A minibinder against UPF0225 protein RGE_34290

The target was the UPF0225 protein RGE_34290 from Pseudomonadota, and the binder was a helical protein of 91 residues. All structures and outcomes here were computed with a structural model, so they are plausible predictions that remain unverified by measurement.

Target sequence: MLAPPEDQTMTPCPCGLKADYDDCCGRWHAGAAAPTAEALMRSRYSAYVLALEPYLLATWHASTRPESVEFEPGLKWLGLEVRRAREDGDTATVEFVARSKLAGRAFRLHETSRFVREDGRWYYVDGEMR

Starting design: NKVDKIKENSEAFGELINIVVSLVKAKKSGDKKAYKKYRKKLRKFRKKFGVSKEDALEIVKLFLKVAPDFPANYRRMIKNNPELAKEVVLQ

The starting design lay mainly against the target's strands. Binder Lys7, Leu62 and Val66 gathered around target Phe107, while binder Ile17, Phe63 and Tyr74 met target Met129. The loop between the binder's fourth and fifth helices reached target Tyr48 and Trp77. Each new design was made from the current lead, initially this one, and its replacements were kept only if it did better.

1. With Glu8 to Tyr and Ser10 to Trp, predicted binding was far worse. Binder Glu8, in helix 1, had only grazed target Ala106, but Ser10, in helix 2, had hydrogen-bonded to the backbone of target Arg108. The variant could not be placed reliably. Tryptophan may have been too bulky there, though neither replacement was tried alone.

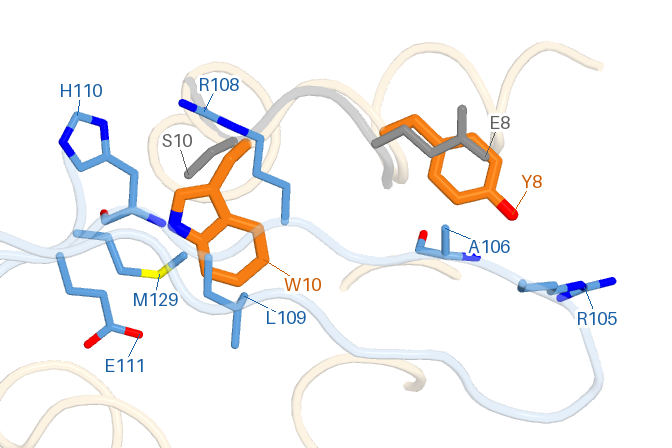
Glu8 to Tyr and Ser10 to Trp are overlaid on the earlier pose near target Ala106 and Arg108, with old side chains gray, new ones orange and target residues blue. Dashes in these pictures mark polar contacts in a single prediction; the discussion ignores those that don't recur across predictions.

2. Pro71 to Ser with Asn73 to Pro appeared to leave modelled binding about the same. The binder's loop residue Pro71 had rested on target Glu111, and Asn73, in helix 5, had brushed target Asp126 and Gly127. Neither new residue held a lasting contact, but binder Asp69 gained a hydrogen bond to target Tyr48, perhaps compensating.

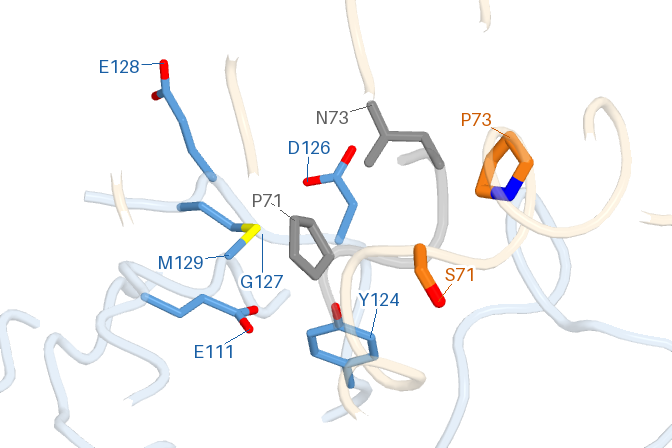
Pro71 to Ser and Asn73 to Pro are shown near target Glu111, Asp126 and Gly127.

3. Consider Leu62 to Val with Phe63 to Asp, which hurt predicted binding badly. These helix 4 residues had leaned on target Phe107 and Met129, respectively, and no dependable binding arrangement emerged afterward. Putting a charge against greasy methionine was probably costly, although the shorter valine may have contributed.

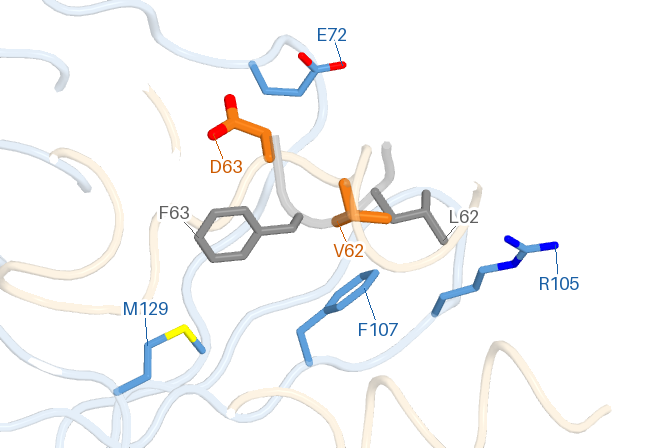
Leu62 to Val and Phe63 to Asp are overlaid on the earlier pose beside target Phe107 and Met129.

4. If tested, Lys65 to Asn with Phe70 to Asn would be expected to fall far behind the current lead. Binder Lys65, in helix 4, had lain against target Glu72 and Leu102, and Phe70, in the loop, against target Tyr48 and Phe96. The model found no convincing fit, perhaps because small, polar asparagines offered too little nonpolar surface.

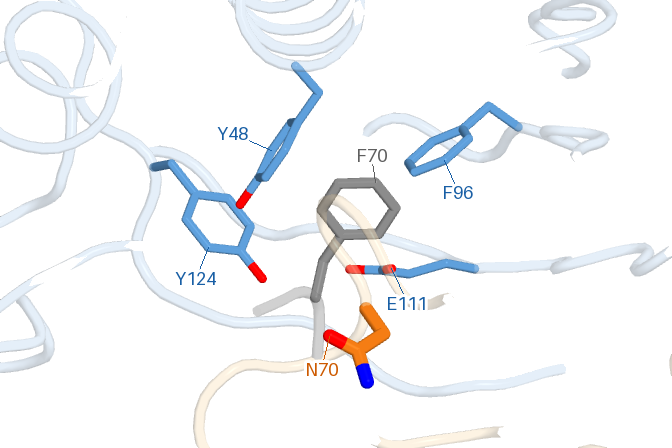
Phe70 to Asn is shown with target Tyr48 and Phe96.

5. The Lys7 to Val variant's predicted grip was far tighter than before. In helix 1, the lysine had touched target Phe107 but put its positive charge near target Arg105. Valine nestled against both, and its backbone hydrogen-bonded to that of target Arg108. Binder Asp4 and Leu62 also settled against target Arg105, suggesting that removing the repulsion allowed a closer fit, although binder Phe70 left target Tyr48. This design became the current lead.

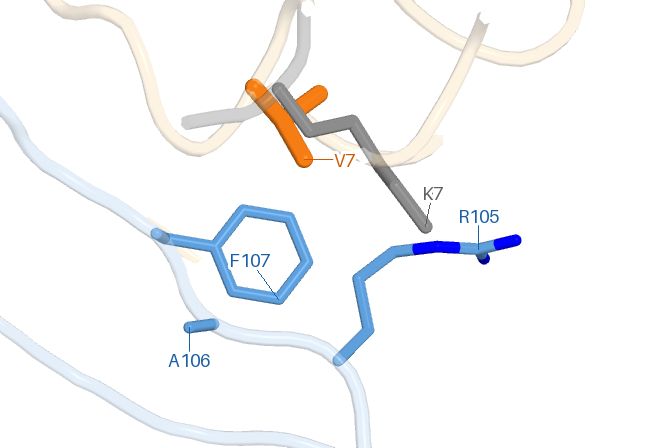
Lys7 to Val is shown beside target Arg105, Ala106 and Phe107.

6. What Pro68 to Ser did to computed binding was reduce it. In the current lead, this loop proline sat against target Tyr48. Serine touched both that residue and target Trp77, so the contacts did not explain the decline. Proline's ring restricts the backbone and may have held the loop in shape.

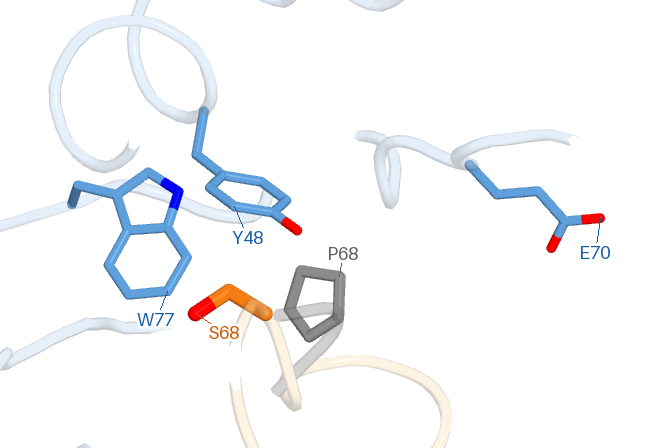
Pro68 to Ser is shown near target Tyr48 and Trp77.

7. Under Asn1 to Trp, predicted binding was essentially unaffected. The binder's first residue had only skimmed target Arg105, and tryptophan found no stable partner. Shifts elsewhere, including new hydrogen bonds to target Tyr124 and Gly127, brought no net benefit.

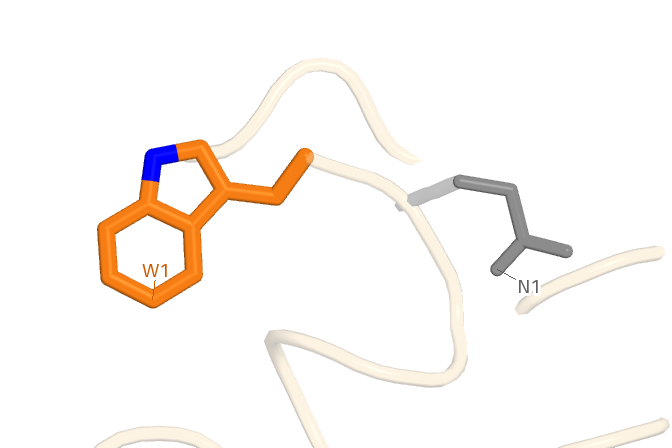
Asn1 to Trp is shown with the old binder overlaid on the new pose and no target residue near enough to draw.

8. Val3 to Ala appeared to impair binding in the model. This helix 1 valine had rested against target Arg105. Alanine lost that contact, as did binder Val7, suggesting that a lone methyl group was too short to support the arginine's side chain.

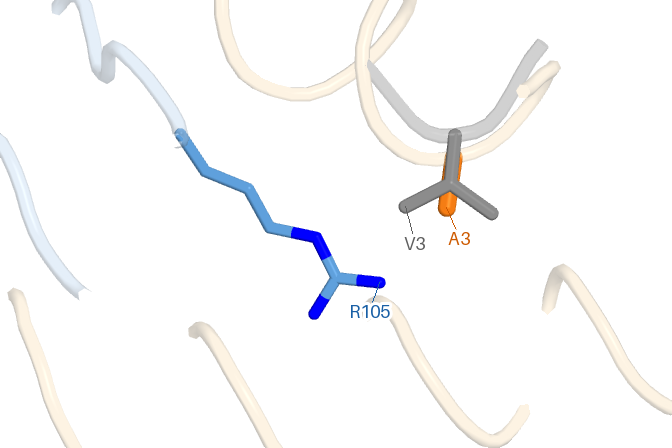
Val3 to Ala is shown beside target Arg105.

9. Next came Asn1 to Ser with Tyr74 to Ile, which hardly changed predicted binding. Serine, like asparagine, only brushed target Arg105. In helix 5, tyrosine's packing against target Met129 gave way to glancing contacts with target Gly127 and Met129, so the aromatic ring seemed dispensable. The current lead stayed in place.

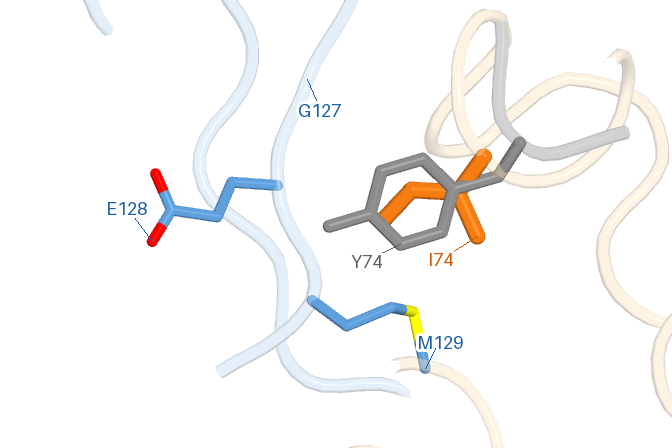
Tyr74 to Ile is shown near target Gly127, Glu128 and Met129.

10. In a test, Ala67 to Phe with Asp69 to Leu would be expected to trail the current lead by a wide margin. In the lead's loop, Asp69 had formed a salt bridge with target Arg44 and hydrogen bonds with target Tyr48 and Tyr124. Leucine offered only packing, against target Tyr48, Leu56 and Trp60. Binder Phe67 reached beyond alanine's partner, target Leu109, to target Trp77, Phe107 and Arg108, while binder Phe13 lost its hold on that leucine. Lost polar bonds, crowding or both may have been responsible.

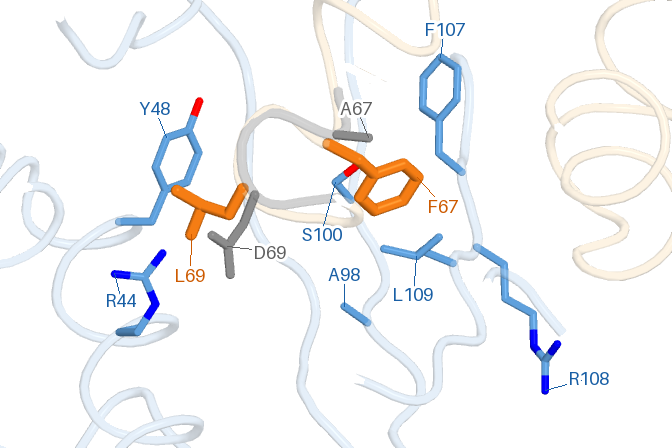
Ala67 to Phe and Asp69 to Leu are shown with target Arg44, Tyr48, Phe107 and Leu109.

11. The Asp69 to Ile variant's modelled grip was looser than the current lead's. Isoleucine lay against target Tyr48 and Trp77, but the salt bridge and hydrogen bonds disappeared again. This single replacement suggested that nonpolar contact could not make up for a carboxylate facing target Arg44.

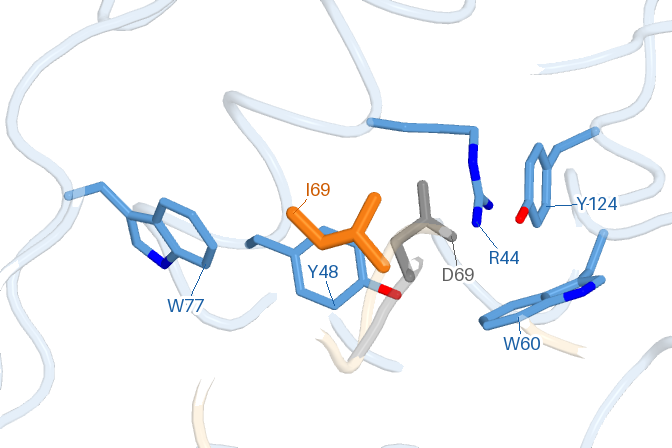
Asp69 to Ile is shown near target Arg44, Tyr48 and Trp77.

12. What Phe63 to Asp with Lys79 to His did to predicted binding was cut it sharply. In the current lead, Phe63 had only lightly touched target Met129, as helix 5's Lys79 had target Glu70, yet the variant had no trustworthy placement. Such faint contacts explained little. The aspartate shared with design 3 was a suspect, but was never isolated.

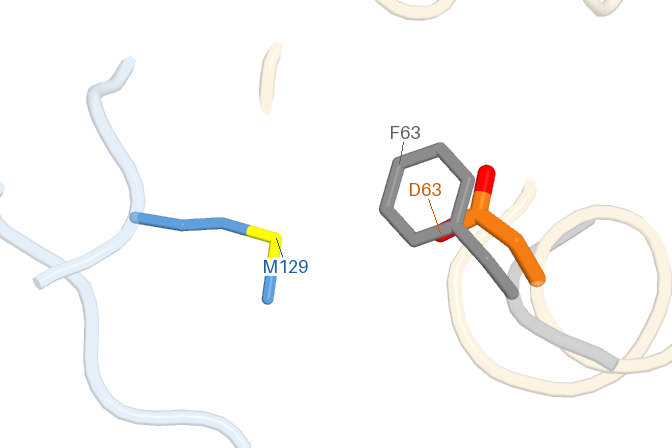
Phe63 to Asp is shown beside target Met129.

13. With Tyr74 to Ile and Arg75 to Tyr, predicted binding was better. In helix 5, Ile74 kept the contact with target Met129 and added target Glu128, while Tyr75, like the arginine, merely grazed target Glu70. Binder Asn18 gained a hydrogen bond to the backbone of target Met129. Since Ile74 had brought no gain in design 9, the benefit may have depended on Tyr75 or on the pairing. This design became the current lead.

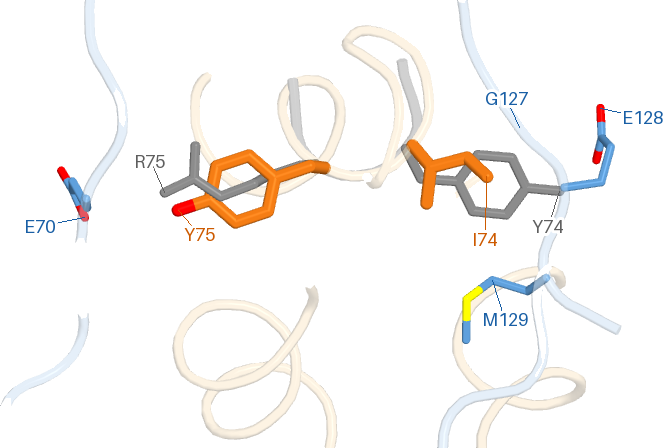
Tyr74 to Ile and Arg75 to Tyr are shown with target Glu70, Glu128 and Met129.

14. Ile74 to Leu appeared to weaken computed binding. Leucine held on to target Met129 but let go of target Glu128. Despite some new contacts elsewhere, binder Ser10 and Pro68 lost their packing against target Leu109 and Trp77, respectively. Leucine and isoleucine are isomers, so shape was a likelier cause than size.

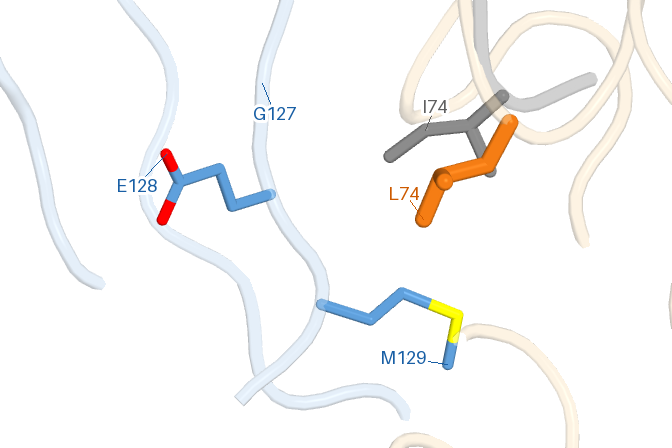
Ile74 to Leu is shown near target Glu128 and Met129.

15. Now take Ile74 to Val, which left predicted binding about where it was. Valine also kept target Met129 and lost target Glu128, so that loss alone could not explain leucine's result. Valine and isoleucine both branch next to the backbone, which may have suited this spot. The current lead retained isoleucine.

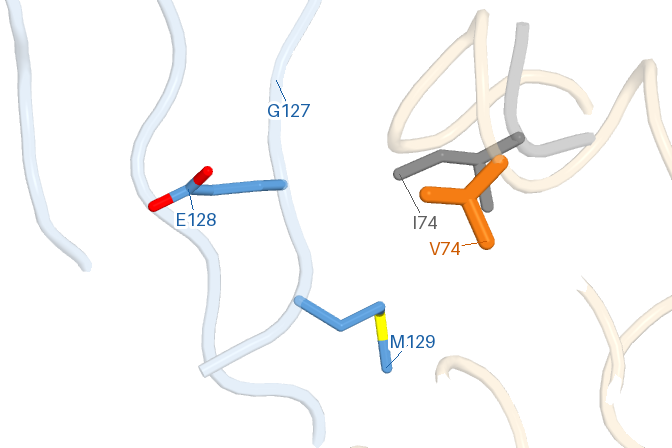
Ile74 to Val is shown near target Glu128 and Met129.

16. If tested, Phe70 to Met would be expected to finish far behind the current lead. This loop phenylalanine had spanned target Leu109, Glu111 and Met129. Methionine kept the latter two, but both it and binder Ser10 lost the leucine. A flexible chain probably covered this patch less well than a broad, rigid ring.

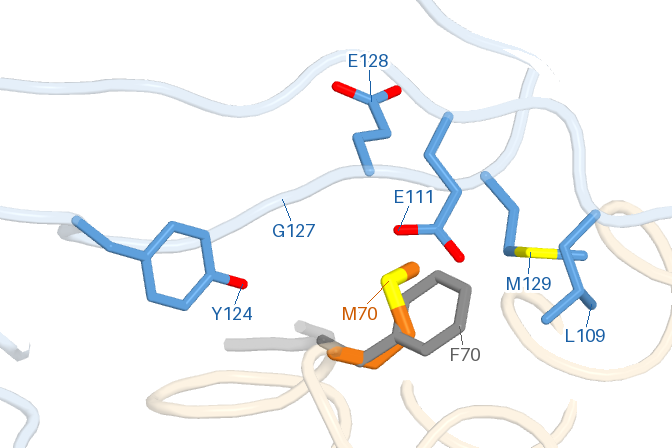
Phe70 to Met is shown with target Leu109, Glu111 and Met129.

17. The Val3 to Tyr variant's predicted grip was far looser than before. Valine by now only skimmed target Arg105, whereas tyrosine pressed against it. However, binder Asp4 lost its packing on that arginine, and binder Glu58 its salt bridge to it. The large ring seemingly displaced more useful partners.

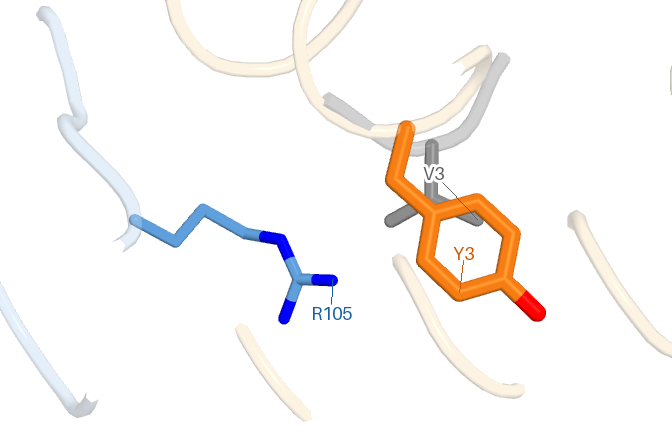
Val3 to Tyr is shown beside target Arg105.

18. What Phe63 to Met did to modelled binding was reduce it greatly. The helix 4 ring had rested on target Met129, but methionine made no persistent contact. Binder Asn18 also lost its hydrogen bond, and binder Pro68 and Ile74 parted from target Trp77 and Glu128, respectively. The ring may have braced the surrounding interface.

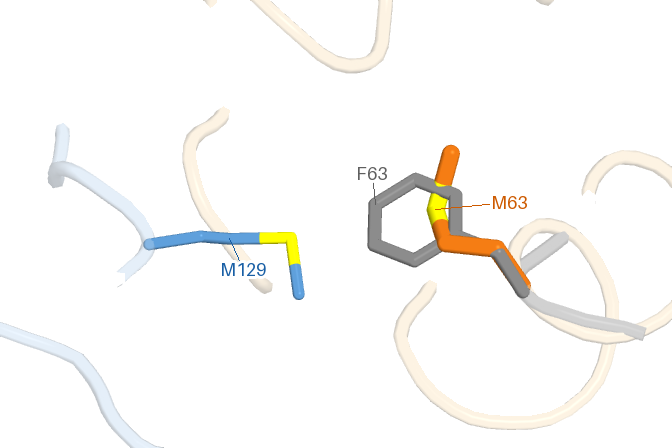
Phe63 to Met is shown beside target Met129.

Design 13 was the best overall. It carried Lys7 to Val, Tyr74 to Ile and Arg75 to Tyr, had a confidently modelled interface, and was predicted to bind far better than the starting design.

Final sequence: NKVDKIVENSEAFGELINIVVSLVKAKKSGDKKAYKKYRKKLRKFRKKFGVSKEDALEIVKLFLKVAPDFPANIYRMIKNNPELAKEVVLQ

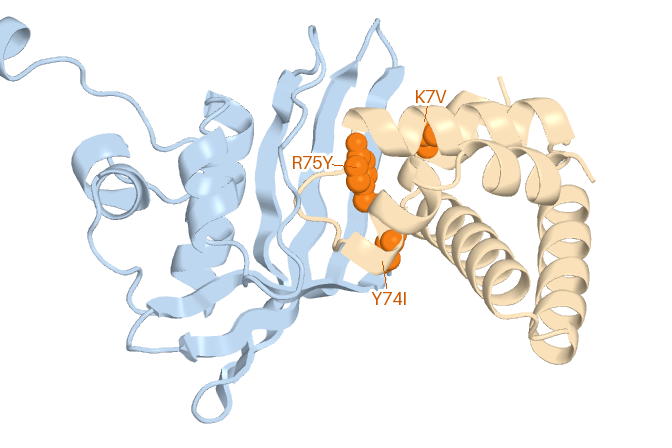
The final complex is shown with the target pale blue, the binder pale orange and side chains that differ from the start as orange spheres.

Around target Arg105 and Phe107, the predictions favor a compact, uncharged residue at binder position 7, with binder Asp4 and Glu58 pairing with the arginine and binder Leu62 and Val66 covering the phenylalanine. At binder position 3, they prefer valine to both alanine and tyrosine.

Over the patch formed by target Leu109 and Met129, they favor phenylalanines at binder positions 63 and 70, and isoleucine or valine at 74 alongside Tyr75. In the binder's loop, they favor Pro68 against target Tyr48 and an acidic Asp69 facing target Arg44. Binder position 1 seems to matter little.

The predictions argue against a positive charge beside target Arg105, methionine in place of either of those binder phenylalanines, leucine at binder position 74, and trading the loop's salt bridge for nonpolar bulk.